Q: How does an antibody grip a surface where greasy side chains, which favor burial, sit beside lysine and arginine, which need water or polar partners? That is the problem at this site on a bacterial radical SAM protein.

The target, possibly a single domain, is: MSLTYYVSKIQQSTGEHEVHDETCSVLPRPENRIELGKFSGCWPAVSAARKIYLTADGCKICSAGCHTR

The starting antibody Fv is: VH: EVQLVQSGAEVKKPGSSVKVSCKASGGTSSIYIISWVRQAPGQGLEWMGAILPFIGLKNYAQKFQGRVTITADESTSTAYMELSSLRSEDTAVYYCARDDDDDSNEYYWGQGTLVTVSS VL: NFMLTQPHSVSESPGKTVTISCTRSSGSISKSYVQWYQQRPGSAPTTVIYEDNKRPSGVPDRFSGSIDSSSNSASLTISGLKTEDEADYYCQSRELTVIRMVFGGGTKLTVL

In silico complex, binder last:
């Protein structure tokens, strides 16, 4: 089952741009995120996000397995 | 490993447009960045812009904003760079450069396309 | 926005070692990978170092890359210099938050 993933345009104070799936309770508003497309897990989504933001990292809530800070 | 083949040299008049193609073979990833980089005679490498075809995200150097259009056709594995309102100072060799695969920063370069702008 | 500064030229004799520097003007050099490209006259650039210190297949091990965080710089070192190493060399990094390659000004290596 694949989910739609997004990367936040909002940089965290520590420098990261968080990657969220579509079910995330803290998903940014549409204007503050970039849609990455459908992925079967967070690692390929984070890899795609890192093409845009080198500091992209998984959200610790919805993508905890890809949260590496 | 990816190989990039660019379209042939062109001679253009001032005020016209040029569209250079860059066809990839051997690439294995659907997620990659293609950059366009030019080099005027005797000068260094100058980044013009890039596209991430997967989501259609583009970024252009401010110097070329409004004159450059970068596109990609994933069905033919071909990227395009179009530069309009050509001037003599646009005479340069135009390169495409592409990364390949998820976490590699290794770029592969096309052979270059000479664009000469003269009256 | 940052710049990468390279010496305009360097020269050294065959068999010796040369180091080409690449200094980043703002932001940490260690936060974004550095690539090095070789360009012989009339040819396209080719990658000799990527991701700070990795060599593509076919690049001799006498080419090496390193990062010095204290001077905010990267270095390309070529040992056992050969006349075929005579070329222009460019360092390259990118912005953290936008898709943009940033090139150094290039260094002309002369092997005398």
């Amino acid at each position: 089952m694949s989910l739609t993933y997004y990367v936040s345009k909002i940089q965290q104070s520590t420098g990261e741009h968080e990657v969220h799936d579509e079910t995330c309770s803290v998903l940014p508003r549409p204007e503050n995120r970039i849609e990455l497309g459908k992925f079967s897990g967070c690692w390929p989504a984070v890899s795609a996000a890192r093409k845009i933001y080198l500091t992209a990292d998984g959200c610790k809530i919805c993508s905890a397995g890809c949260h590496t800070r | 490993e990816v190989q990039l083949v660019q379209s042939g040299a062109e001679v253009k008049k001032p005020g016209s447009s040029v569209k250079v193609s860059c066809k990839a073979s051997g690439g294995t990833s659907s997620i990659y960045i293609i950059s366009w980089v030019r080099q005027a005679p005797g000068q260094g490498l100058e980044w013009m812009g890039a596209i991430l075809p997967f989501i259609g995200l583009k970024n252009y150097a401010q110097k070329f904003q409004g004159r450059v259009t970068i596109t990609a056709d994933e069905s033919t594995s071909t990227a395009y760079m179009e530069l309009s309102s050509l001037r003599s100072e646009d005479t340069a060799v135009y390169y495409c450069a592409r990364d390949d695969d998820d976490d590699s920063n290794e770029y592969y370069w096309g052979q270059g396309t000479l664009v000469t702008v003269s009256s | 926005n940052f710049m990468l500064t390279q010496p305009h030229s360097v020269s050294e004799s065959p068999g010796k070692t040369v180091t080409i520097s690449c200094t980043r003007s703002s932001g940490s050099i260690s936060k974004s990978y550095v690539q090095w490209y070789q360009q012989r006259p009339g040819s396209a650039p080719t990658t000799v170092i990527y991701e700070d210190n990795k060599r593509p297949s076919g690049v001799p091990d006498r080419f090496s890359g390193s990062i010095d965080s204290s001077s905010n710089s990267a270095s390309l070192t070529i040992s056992g210099l050969k006349t075929e190493d005579e070329a222009d060399y460019y360092c390259q990094s990118r912005e953290l938050t936008v898709i943009r390659m940033v090139f150094g000004g290039g260094t002309k290596l002369t092997v005398l």

A: The site spans a helix and neighboring strands and loops. All structures and binding effects here are computed, and would need confirming by experiment. Antibody residues carry H: for the heavy chain or L: for the light, numbered sequentially along each; target residues have no prefix.

Q: What does H:D99W with L:S32T do?

A: Predicted binding is far weaker. H:D99 in CDR-H3 forms a salt bridge with K51, while L:S32 in CDR-L1 grazes L54. The mutant cannot be placed reliably. Trading the lysine's charge partner for a bulky ring is a plausible cause, but either substitution could contribute.

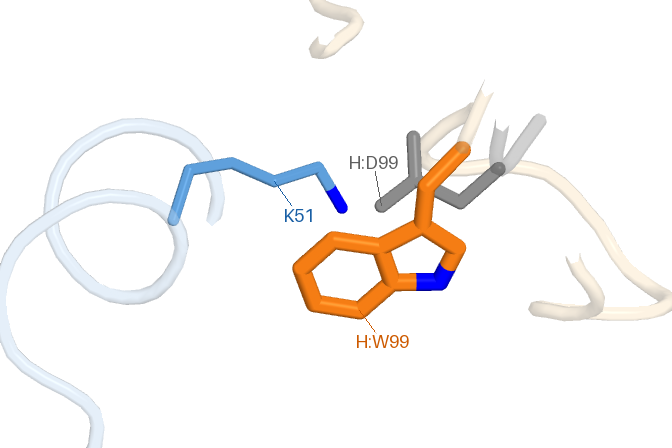
H:D99W beside K51, with the old side chain gray, the new one orange and the target blue. Throughout, dashed lines are the polar contacts of just the one model drawn; only those that persist from model to model count as bonds in the text.

Q: And L:L96K with L:T97P?

A: Computed binding drops sharply, leaving no dependable pose. In the starting CDR-L3, L:L96 lies against L54 and hydrogen-bonds to it backbone to backbone, while L:T97 rests on Y53. Lysine brings charge to a greasy contact, and proline may distort the backbone pairing.

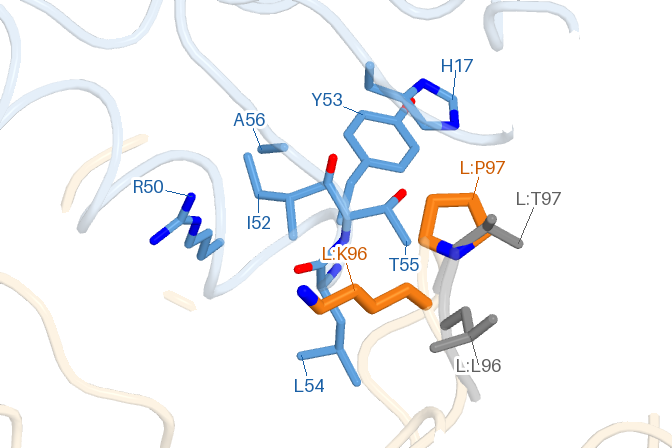
L:L96K and L:T97P, overlaid on the earlier pose near Y53, L54 and T55.

Q: What about L:R94W alone?

A: It comes out far behind in the prediction, with no clear binding mode. This CDR-L3 arginine donates hydrogen bonds to the backbone of K51 and I52 and leans on L54. A rigid tryptophan probably cannot reproduce that reach and bonding.

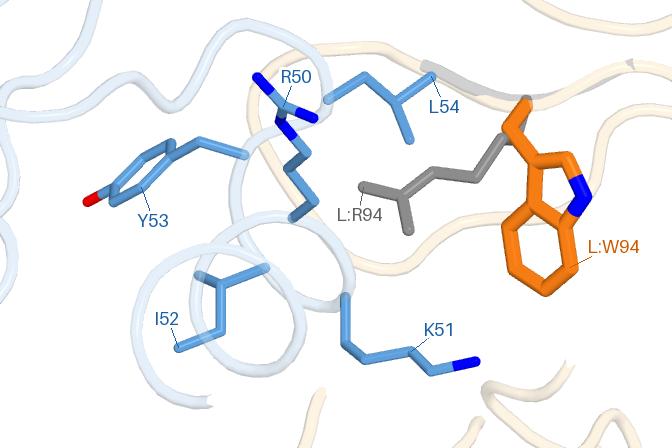
L:R94W, overlaid on the earlier pose near K51, I52 and L54.

Q: How does H:G56D with L:V98E fare?

A: Predicted binding is stronger, and this mutant becomes the current lead. Position H:56 in CDR-H2 has no lasting target contact either way, and L:98 in CDR-L3 still just brushes I52. Added acids may complement the site's positive charge, though no direct contact explains the gain.

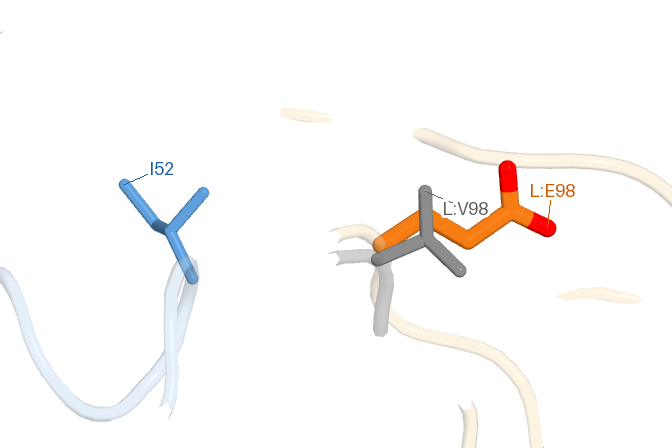
L:V98E beside I52.

Q: What happens with H:I55Y?

A: It is predicted to weaken binding greatly. H:I55 in CDR-H2 sits against L36 on a target strand, and the mutant has no trustworthy pose. That spot may suit a compact aliphatic group better than a long ring with a polar tip.

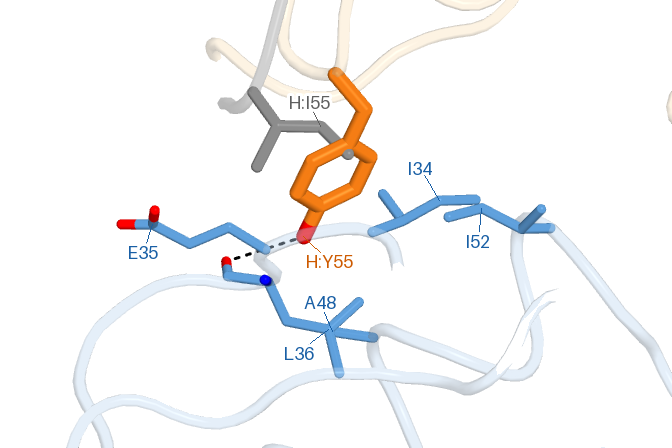
H:I55Y with I34, E35, L36, A48 and I52.

Q: And L:Y33P?

A: Computed binding goes up, so the proline joins the current lead. The CDR-L1 tyrosine has no persistent contact; proline lightly touches L54, and L:L96 gains packing against T55. The smaller, stiffer residue may help the neighboring CDR-L3 settle.

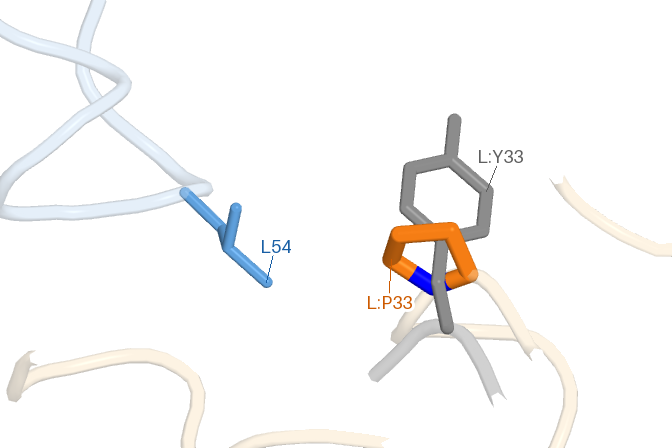
L:Y33P beside L54.

Q: What about H:D100K with H:E106L?

A: The pair comes out ahead in the prediction and is carried forward. Neither CDR-H3 position holds a target contact before or after, but H:D103 gains a salt bridge with R50. Removing acids from this very acidic loop may change its preferred shape; the substitutions' separate roles are unknown.

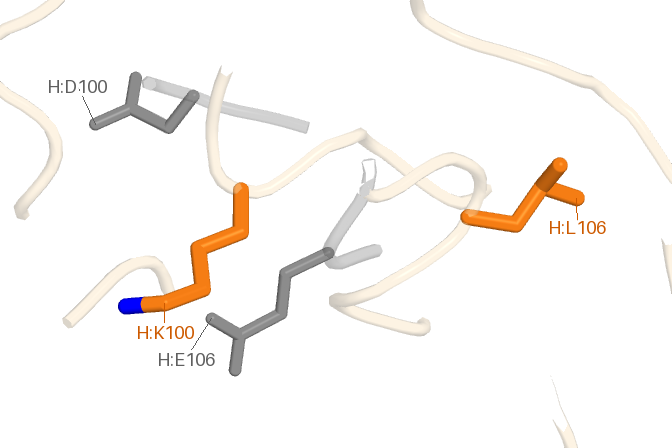
H:D100K and H:E106L, with no target residue near enough to draw.

Q: How about H:I31T with H:F54I?

A: Predicted binding is weaker. In CDR-H1, threonine keeps the isoleucine's contacts with A48 and K51 but loses F39. In CDR-H2, the phenylalanine covers L36 and A48, whereas isoleucine scarcely reaches L36. H:D102 gains contact with S47, but L:I99 loses I52. Thinner hydrophobic packing is the likely cost.

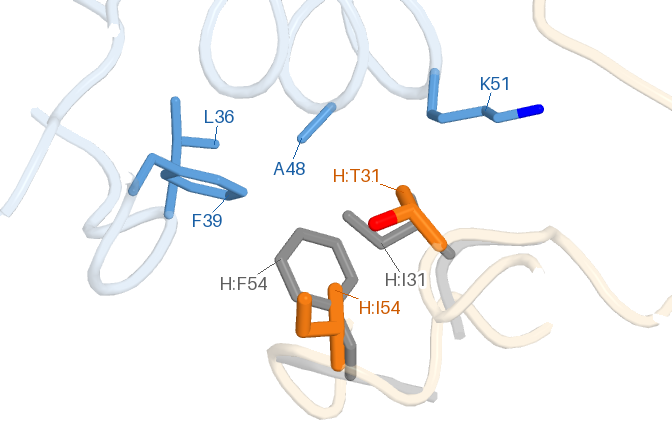
H:I31T and H:F54I among L36, F39, A48 and K51.

Q: And H:Y32N with L:L96F?

A: Computed binding goes down. Asparagine loses the CDR-H1 tyrosine's faint contact with K51. L:F96 retains the backbone hydrogen bond to L54 but not the packing, suggesting that leucine's shape fits better, although either change could be responsible.

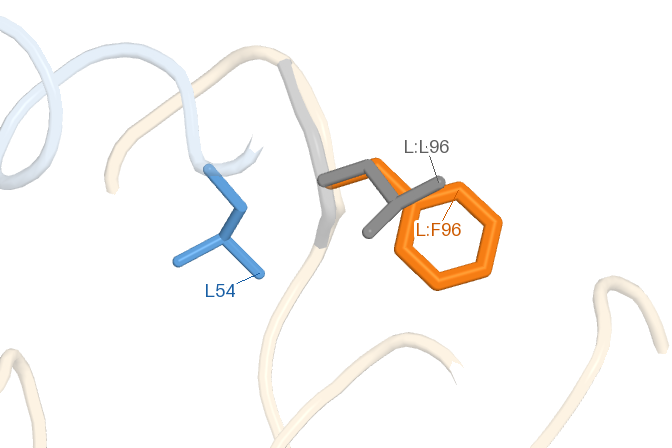
L:L96F beside L54.

Q: What does L:T97N do?

A: Predicted binding is essentially unchanged, so the current lead keeps threonine. Packing against Y53 gives way to hydrogen bonds with the target's H17 and T55. Polar groups must shed water to form such bonds, which may make this an even trade.

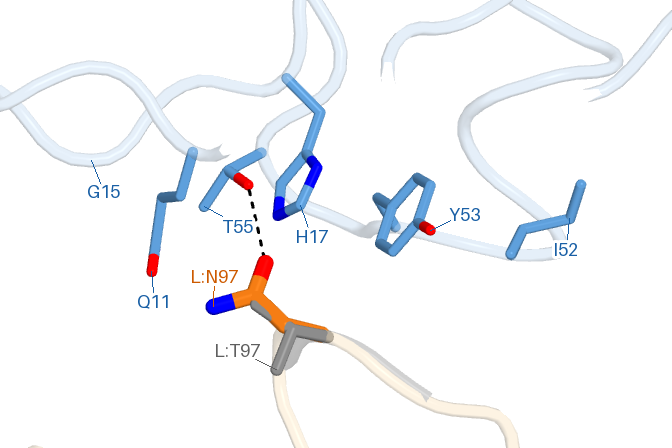
L:T97N near target residues H17, Y53 and T55.

Q: And L:T97F with L:I99W?

A: This mutant falls far behind in the prediction. Phenylalanine meets Q11 and G15 instead of Y53, and tryptophan only skims K51 and I52, where L:I99 packs. H:L57 gains I34, but H:L52 loses K51, H:F54 loses L36, and the R50 salt bridge disappears. The larger CDR-L3 rings seem to shift the whole interface.

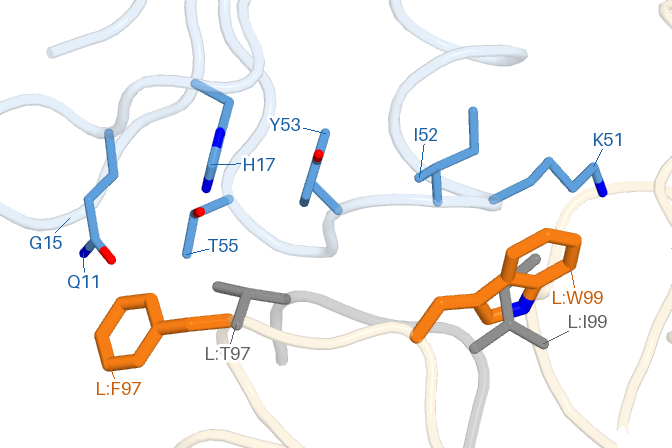
L:T97F and L:I99W near Q11, G15, K51, I52 and Y53.

Q: What about H:D103G?

A: Computed binding stays about level, and the current lead stands. Glycine gives up the salt bridge with R50 and merely brushes K51. That bridge therefore looks dispensable, and may not explain the earlier gain from CDR-H3.

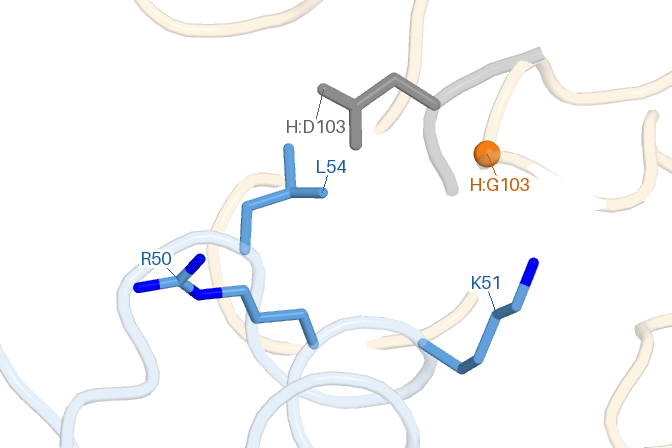
H:D103G with R50, K51 and L54.

Q: How does H:D99S with H:D102Y fare?

A: Predicted binding is much weaker. Serine loses the salt bridge to K51, while position H:102 only grazes S47 and K51 with either side chain. H:D103 swaps its R50 bridge for a backbone hydrogen bond with K51. Both mutants lacking H:D99 suggest that K51 needs this charge partner, though neither isolates it.

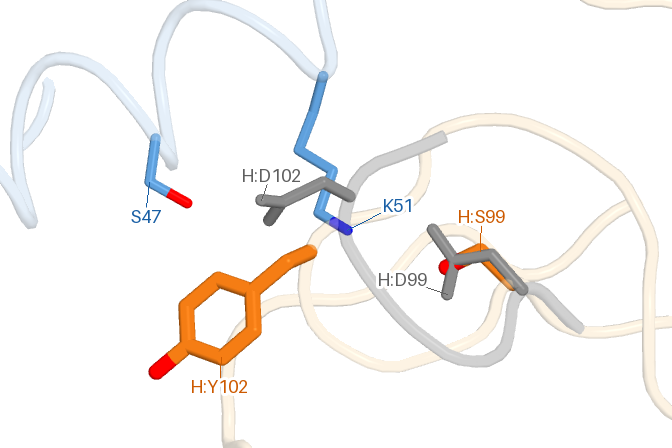
H:D99S and H:D102Y with S47 and K51.

Q: And L:E98Y?

A: It is predicted to weaken binding. Both residues make only glancing contact with I52, so packing offers no explanation. Given the earlier gain involving L:V98E, a preference for negative charge here is plausible.

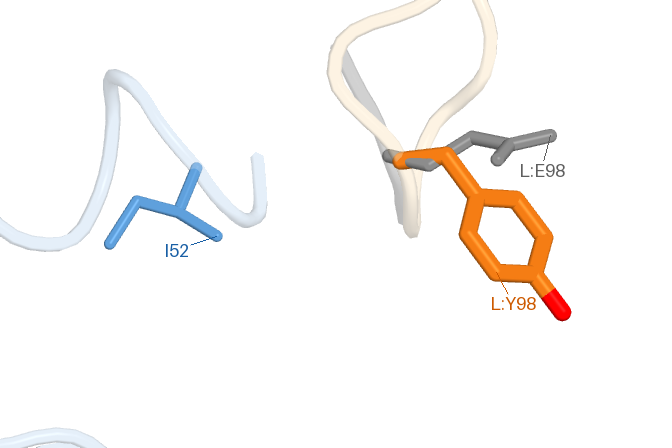
L:E98Y beside I52.

Q: What happens with L:S32D?

A: Computed binding goes down steeply. The slight contact with L54 persists, and H:D103 again exchanges its R50 bridge for a backbone hydrogen bond with K51. These changes hardly account for so large a loss, but extra acid evidently does not help everywhere.

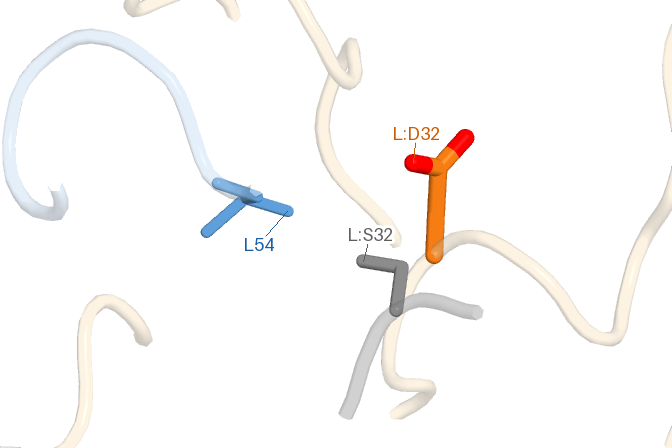
L:S32D beside L54.

Q: What about L:R94W together with L:L96Y?

A: Predicted binding is far weaker, and no reliable pose emerges. Both original residues hydrogen-bond to the target backbone and press against L54. L:R94W is very damaging alone in the starting design, so it may suffice here.

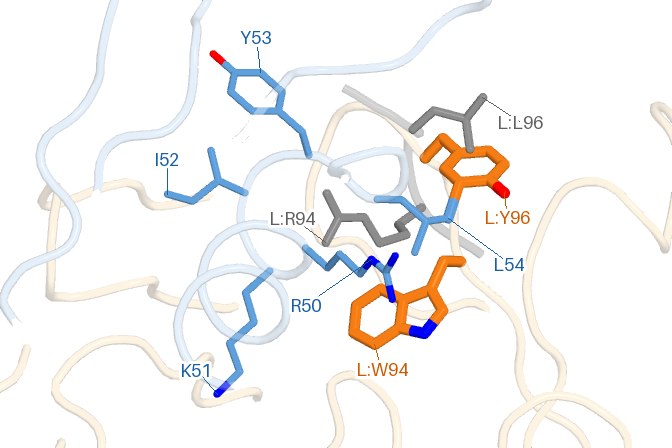
L:R94W and L:L96Y, overlaid on the earlier pose near K51, I52 and L54.

Q: And H:D102S with L:R94H?

A: The pair comes out far behind in the prediction, its placement uncertain. H:D102 has only marginal contact with S47 and K51, so suspicion falls on the histidine. Like tryptophan, it probably cannot replace arginine's bonds to the K51 and I52 backbone.

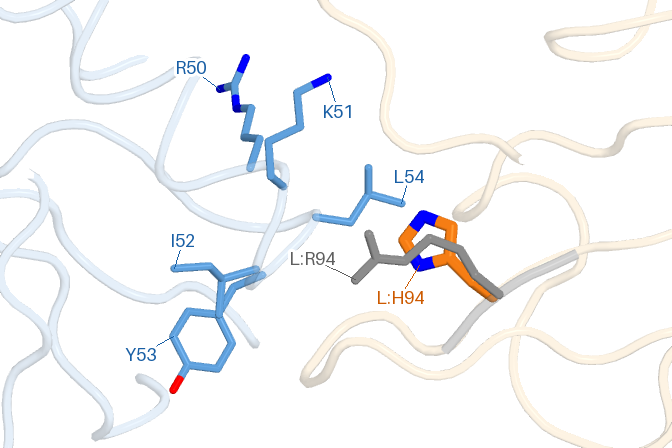
L:R94H, overlaid on the earlier pose near K51, I52 and L54.

Q: Which design is best overall?

A: The current lead, carrying H:G56D, H:D100K, H:E106L, L:Y33P and L:V98E. Its predicted binding is far stronger than the starting design's, and its interface is modelled with confidence.

Its sequence is: VH: EVQLVQSGAEVKKPGSSVKVSCKASGGTSSIYIISWVRQAPGQGLEWMGAILPFIDLKNYAQKFQGRVTITADESTSTAYMELSSLRSEDTAVYYCARDKDDDSNLYYWGQGTLVTVSS VL: NFMLTQPHSVSESPGKTVTISCTRSSGSISKSPVQWYQQRPGSAPTTVIYEDNKRPSGVPDRFSGSIDSSSNSASLTISGLKTEDEADYYCQSRELTEIRMVFGGGTKLTVL

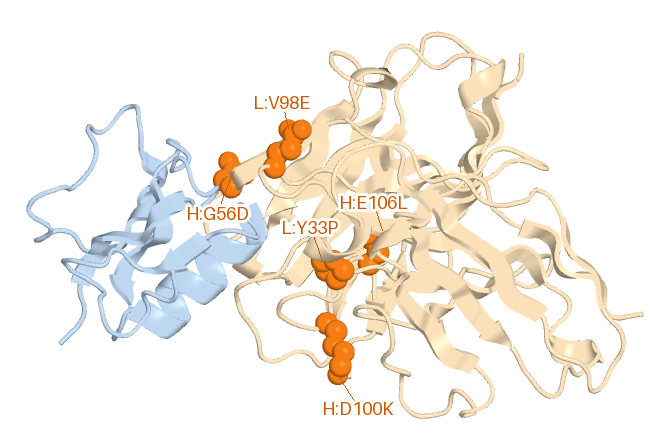
The final complex, with the target pale blue, the antibody pale orange and the substituted side chains as orange spheres.

Q: So what does this target want from a binder?

A: The predictions favor surrounding K51 with both kinds of chemistry: H:I31, H:I33, H:L52 and L:I99 for nonpolar packing, H:D99 for its charge, and H:D101 for a backbone hydrogen bond. They favor hydrophobic cover from H:F54 and H:I55 over L36, and from H:L57 over I52. Along K51 to L54, they prefer arginine at L:94 and leucine at L:96, each combining packing with bonds to the target backbone. Position L:97 accepts threonine or asparagine, and the R50 salt bridge appears optional.

They disfavor new bulky rings at close contacts, smaller residues at H:31 and H:54 together, aspartate at L:32 and tyrosine at L:98. The predicted gains come from keeping the central contacts and adjusting loop positions that touch the target lightly or not at all.